The starting design is a 94-residue minibinder that sits on the protein-export chaperone SecB from Bacillota, holding it with a strand and a helix.

The target sequence is: MKPSNFQFVNPYLEELYFVENHNFDANQTEFEMQNSFNVQTKRSKDDNRAKVELTLEINMDNEKAPFKLRIKVSSDFKWENLDGKTLESLLKFNAPALLLGYMRPIVANITNSSKFPVYNLPFINFTE

The starting binder is: GPRYTLRELLAKLESDDPDDIVLAEAALMFAYLAADLGIDEPFTMSFNYELADGSVVTSVRVELLSVERRDGYSIFRLRVLGREFDVIIDYDRN

Folding the sequences together gives this model.
Amino acid sequence: MKPSNFQFVNPYLEELYFVENHNFDANQTEFEMQNSFNVQTKRSKDDNRAKVELTLEINMDNEKAPFKLRIKVSSDFKWENLDGKTLESLLKFNAPALLLGYMRPIVANITNSSKFPVYNLPFINFTE
Amino acid sequence: GPRYTLRELLAKLESDDPDDIVLAEAALMFAYLAADLGIDEPFTMSFNYELADGSVVTSVRVELLSVERRDGYSIFRLRVLGREFDVIIDYDRN
Repeated sequence: MKPSNFQFVNPYLEELYFVENHNFDANQTEFEMQNSFNVQTKRSKDDNRAKVELTLEINMDNEKAPFKLRIKVSSDFKWENLDGKTLESLLKFNAPALLLGYMRPIVANITNSSKFPVYNLPFINFTE
Repeated sequence: GPRYTLRELLAKLESDDPDDIVLAEAALMFAYLAADLGIDEPFTMSFNYELADGSVVTSVRVELLSVERRDGYSIFRLRVLGREFDVIIDYDRN
């Protein structure tokens, strides 16, 4: 639940990197997908504002994978008159979830457009 | 290893032990962000809270080690701060 005194701008795409591996060996059955999320919250010192960034990396250190993907979505938040626990909950839980919601369709479009569509990532399973 | 429900993790946020608070926060961030994705594969997450000048207030890494799907609930085995534990999510978000 978001209190009325916690505001954000629509999330925006800050970084996108996608490269297919044209030398990918489709007969290879033993590589492991490497996935990581990074949530970065950068809080202003002087006012009640913060930037939250969600970064997803897939296979960035795996030269045998069919593709590499790095995507970062960000948004800016501001608030007034929030207690510290409420603010921490909103920034730590609600803000990253909002960014993920914006990120999901972008990732789905990219991976569905790839040369190797049969190789789908389970964690990018959009249940809509 | 110990097993926690979401309610038990929320209660740990009020612990006097700082490591319990970090563990609970990390597990809750994982549950809120990752569990809804239908993830069955190992992966990692990191959560960083810092001031605008780059100074770090909190930084924690969460490893998802395994997922077990059962009738009516899922068990996620995590590692945070070298400690392994399970998070149980009772409802199925199919």

The binder's first strand, from Phe43 to Glu50, pairs backbone to backbone with target Asn35 to Arg43. Its second helix lies across a target helix: binder Glu25 forms a salt bridge with Lys92, while Leu28, Met29, Tyr32 and Leu33 cover the surface around Phe93, Pro96 and Leu100. All structures and outcomes here are computed rather than measured, with each effect inferred by comparing predicted interfaces. Each design is built on the best so far, the reference, and judged against it.

The first design carries Glu25Tyr and Met29Tyr, and the predicted verdict is a severely impaired binder. In the reference, these helix residues meet target Lys92 and Phe93. The variant has no reliable placement, so I can only infer that losing the salt bridge, or crowding the helix face with rings, is costly.

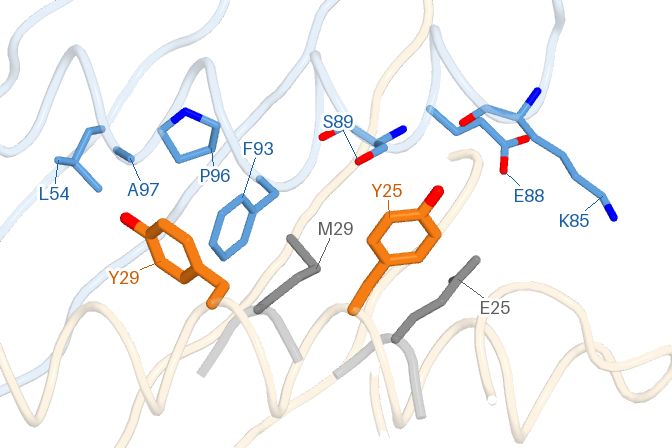
Glu25Tyr and Met29Tyr near target Glu88 and Phe93, with old side chains gray, new ones orange and target residues blue. Throughout, dashed lines are the polar contacts of just the one model drawn; only those that persist from model to model count as bonds in the text.

With Glu25Lys and Glu50Leu, predicted engagement falls sharply. Lysine would put a positive charge beside target Lys92, and leucine cannot reproduce the hydrogen bond from binder Glu50 to target Gln40. Either could matter, but the variant's position is too uncertain to tell.

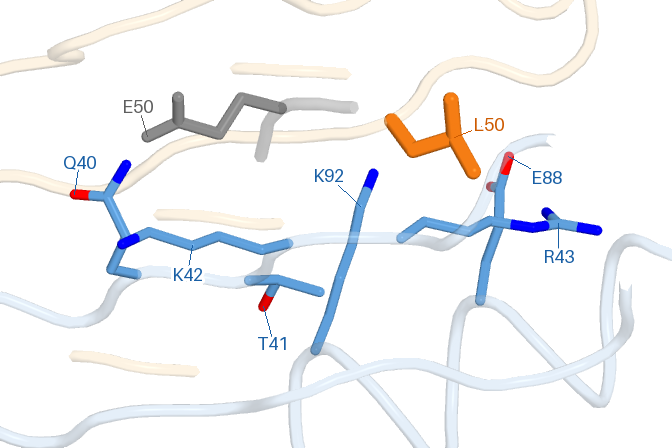
Glu50Leu, overlaid on the earlier pose, beside target Gln40 to Arg43.

Upon Glu25Pro and Glu50Met, the complex is expected to form far less readily. Again no dependable pose emerges. The same acidic side chains are gone, and proline, lacking a backbone NH, may also disturb the binder's helix.

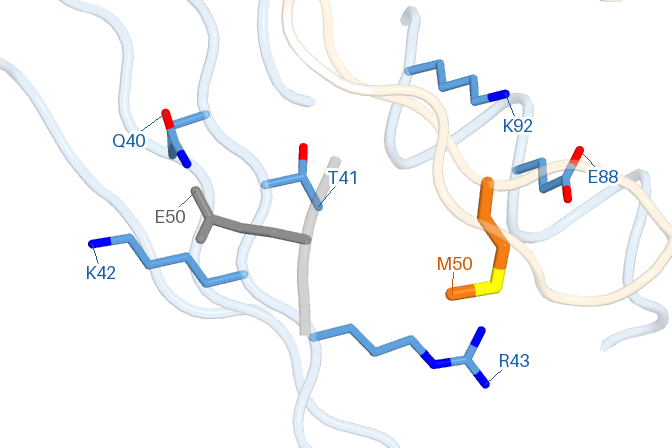
Glu50Met, overlaid on the earlier pose, with target Gln40, Thr41, Lys42 and Arg43.

Leu28Phe with Phe47Ala gives a much poorer binder in the prediction. Binder Leu28 normally rests against target Phe93, and Phe47 against Val39. With no trustworthy structure for the variant, crowding at the helix and a cavity beside the strand are both plausible.

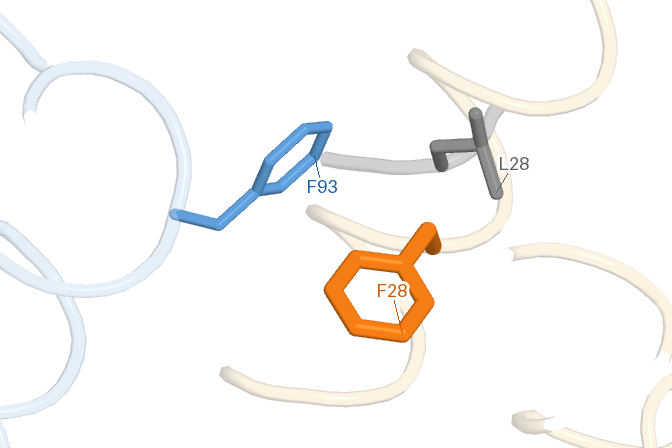
Leu28Phe next to target Phe93.

The effect of Glu14Met and Glu50Asp is reduced predicted engagement. In the binder's first helix, methionine lies against target Lys85, which glutamate only grazed. Asp50 keeps the backbone pairing with target Thr41 but loses that with Arg43, along with the hydrogen bond to Gln40. The shorter side chain, a poor strand former, may let the strand's end fray.

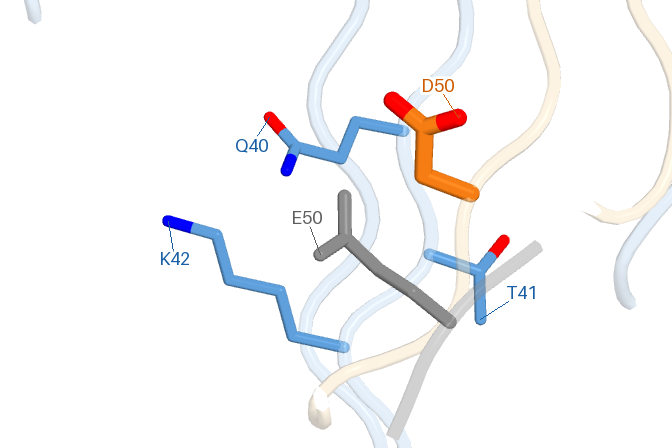
Glu50Asp alongside target Gln40, Thr41 and Lys42.

After Phe47Ile and Asn48Glu, the modelled complex forms less readily. These strand residues had contacted target Val39 and Gln40, with Asn48 also pairing to Val39 and Thr41. Isoleucine stays hydrophobic but changes the shape, and glutamate adds a charge; the pose is too doubtful to separate their effects.

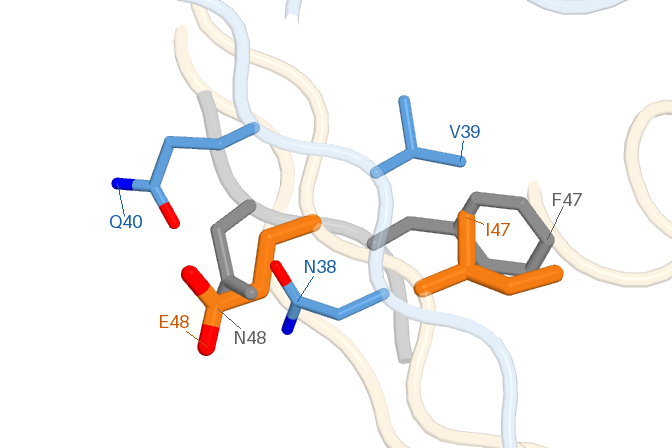
Phe47Ile and Asn48Glu, superposed on the earlier pose, near target Asn38, Val39 and Gln40.

For Leu10Gln and Leu78Val, the computed verdict is an improved binder. Neither position, in the first helix and third strand respectively, touches the target consistently before or after. Binder Tyr49 gains a contact with target Lys92, perhaps through a small adjustment of the fold, but the contacts do not really explain the gain. This design becomes the reference.

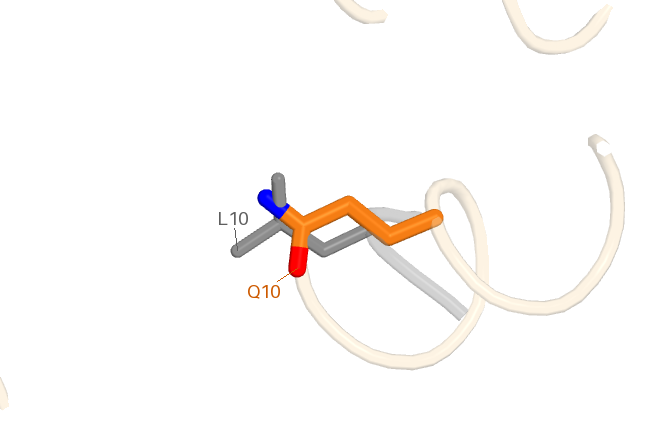
Leu10Gln, with no target residue close enough to draw.

Phe43Lys and Phe47Glu greatly reduce predicted engagement. Binder Phe43 had nestled among target Asn35, Ser36, Phe37 and Phe123, and Phe47 against Val39. The variant finds no convincing pose, as one might expect when charges replace rings that the interface would bury.

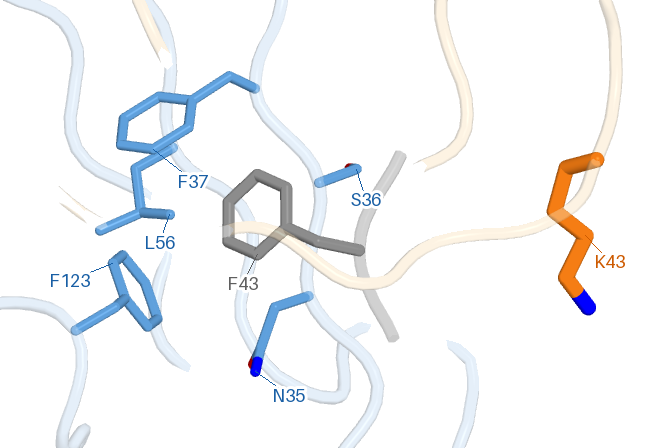
Phe43Lys, placed on the earlier pose, among target Asn35, Ser36, Phe37 and Phe123.

With Leu51Val and Phe76Tyr, the complex is predicted to form more readily. At the end of the binder's first strand, Val51 leans on target Arg43, where leucine reached Lys45; Tyr76, in the third strand, makes no lasting target contact. Binder Asp36 picks up target Leu100, while the Tyr49 packing on Arg43 and the Glu50 bond to Gln40 lapse. Valine's preference for strands may help, though Tyr76 could contribute indirectly. Both substitutions are carried forward.

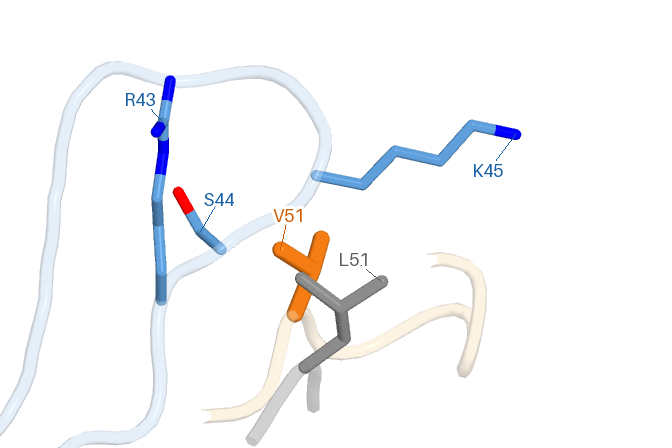
Leu51Val beside target Arg43, Ser44 and Lys45.

The design with Glu25Lys and Leu28Asn is predicted to be a badly impaired binder. It cannot be placed with confidence. Reversing the charge opposite target Lys92 and putting a polar amide against Phe93 would undermine both the electrostatic and the hydrophobic hold of the binder's helix.

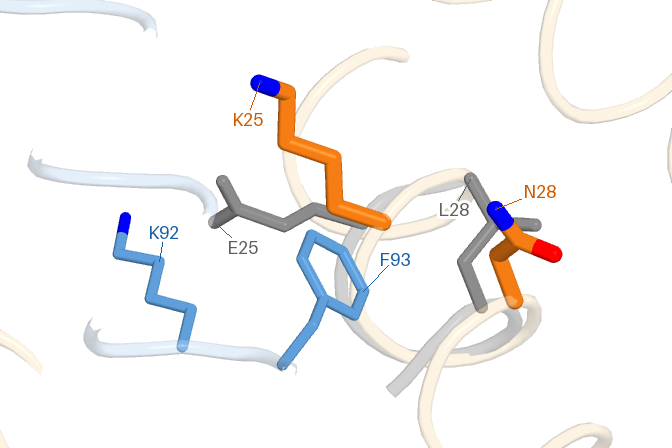
Glu25Lys and Leu28Asn, overlaid on the earlier pose, facing target Lys92 and Phe93.

Under Phe47Tyr and Asp53Glu, modelled engagement drops steeply. Binder Tyr47 keeps target Val39, reaches Lys92 and hydrogen-bonds to Thr41, but Glu53, in the loop beyond the strand, lets go of Lys45. Binder Tyr49 trades Lys92 for Arg43, and Val51 loses Arg43. New hydrogen bonds, including ones from Ser46 and Glu50, evidently do not compensate. Burying the hydroxyl may be expensive, or the loop contact may matter.

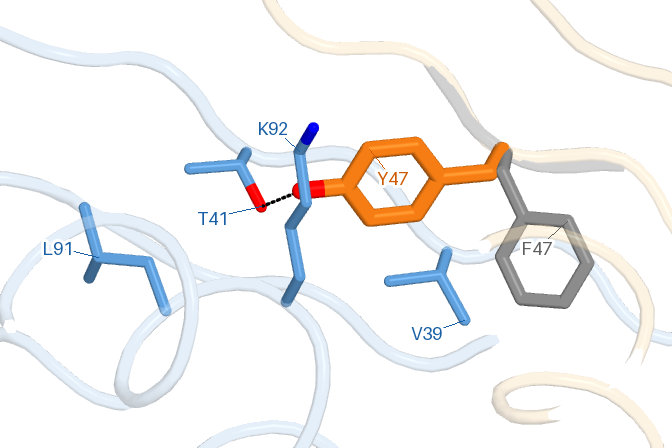
Phe47Tyr among target Val39, Thr41, Leu91 and Lys92.

Upon Phe43Ser and Asn48Lys, the complex should form much less readily, by the prediction. Binder Ser43 only brushes target Glu32 and Met33, where the ring had covered Asn35 to Phe37. Lys48 pairs with target Phe37 and Val39 instead of Val39 and Thr41, and binder Thr44 and Ser46 lose backbone bonds. The strand has slipped out of register, possibly because Phe43 no longer anchors it.

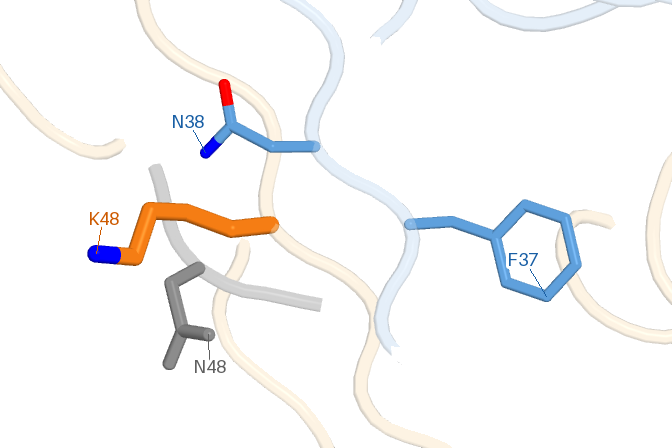
Asn48Lys near target Phe37 and Asn38, with the old binder superposed on the new pose.

Met29Ala with Leu33Met yields an improved binder in the prediction. On the second helix, Ala29 gives up target Lys92 but keeps Phe93. Leu33 had been touching only Pro96, whereas the longer, flexible Met33 extends to target Phe37, Leu54 and Leu100 as well. Binder Leu13 and Glu25 now meet Phe93, and Asp36 exchanges Leu100 and Arg104 for a backbone bond with Ile124. I suspect the smaller residue lets the helix settle while methionine fills the pocket, though their shares are unknown. This is the new reference.

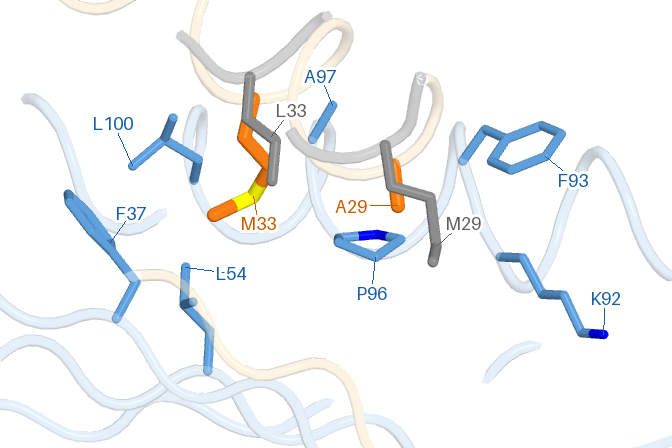
Met29Ala and Leu33Met against target Phe37, Leu54, Phe93, Pro96 and Leu100.

The effect of Met33Leu and Ile39Leu is a large fall in predicted engagement. Leu33 retains target Pro96 and Leu100 but falls short of Phe37 and Leu54. In the adjoining binder loop, Ile39 had packed against target Asn35, Phe37, Leu121 and Pro122; leucine merely skims Phe123 and Ile124. Binder Asp36 also loses Ile124 and Phe126. Shape seems to matter as much as hydrophobicity, although the second substitution prevents a clean test of Met33.

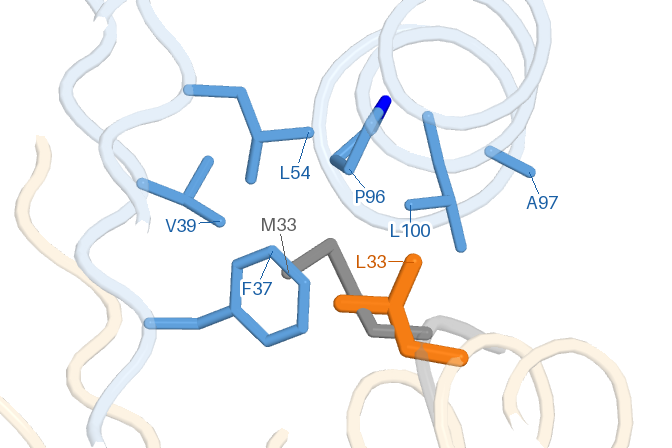
Met33Leu with target Phe37, Leu54, Pro96 and Leu100.

With Leu28Val and Phe43Gln, the computed complex forms far less readily. Binder Val28 still touches target Phe93, but Glu25 no longer does. Gln43 hydrogen-bonds to target Asn35 and abandons Phe37, and binder Asp36 again leaves Ile124 and Phe126. A polar bond is probably a poor exchange for aromatic packing, and valine is also less suited to a helix.

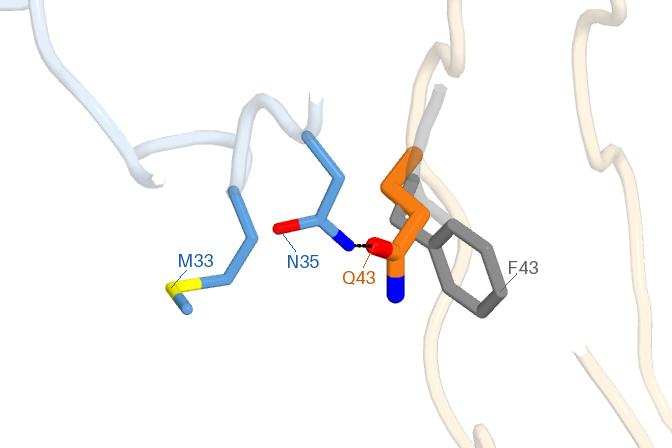
Phe43Gln beside target Met33 and Asn35, with the old binder overlaid on the new pose.

For Leu37Lys and Ser46Ala, the predicted verdict is a greatly impaired binder, with no credible pose. Binder Leu37, in the loop after the second helix, had been enclosed by target Phe37, Leu100 and Phe123, an unwelcoming place for a charge. Ser46 pairs with target Phe37 and Val39 through its backbone, which alanine could still do, so lysine is the likelier cause.

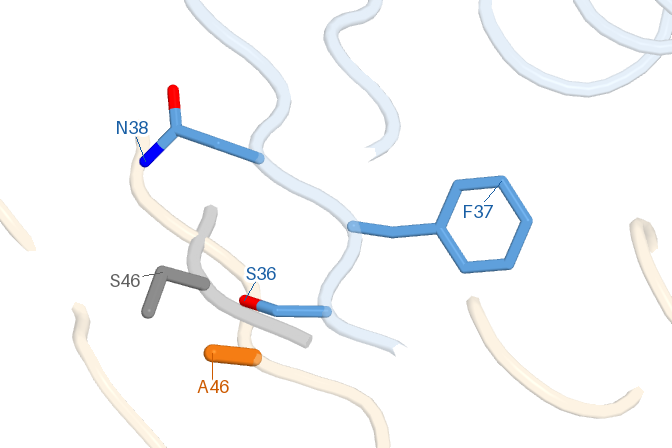
Ser46Ala opposite target Ser36, Phe37 and Asn38.

The best design overall carries Leu10Gln, Met29Ala, Leu33Met, Leu51Val, Phe76Tyr and Leu78Val. It has a confidently modelled interface and is predicted to bind far better than the start.

Its sequence is: GPRYTLRELQAKLESDDPDDIVLAEAALAFAYMAADLGIDEPFTMSFNYEVADGSVVTSVRVELLSVERRDGYSIYRVRVLGREFDVIIDYDRN

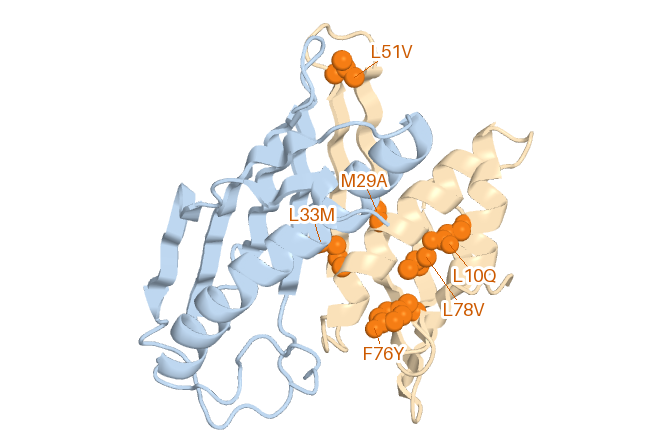
The final complex, with the target pale blue, the binder pale orange and side chains that differ from the start as orange spheres.

The predictions favor a binder that pairs a strand with target Asn35 to Arg43 and fills the neighboring hydrophobic surface. Along that strand they favor phenylalanine at binder positions 43 and 47, against target Phe37 and Val39, with Asn48, Tyr49, Glu50 and Val51 continuing the interface and Asp53 meeting target Lys45. On the helix, they favor Glu25 opposite target Lys92, Leu28, a small Ala29 and Tyr32 around Phe93, and a long, flexible Met33 reaching Phe37 and Leu54. Binder Leu37 and Ile39 complete the packing against target Phe37 and the loop from Leu121 to Phe123.

The predictions disfavor designs that remove the acid at binder position 25, put polar or charged groups at 28, 37, 43 or 47, or add a ring at 29. Even conservative changes at 39, 47, 50 and 53 appear in poorer designs. Because every substitution came with a partner, these preferences for individual positions remain inferences.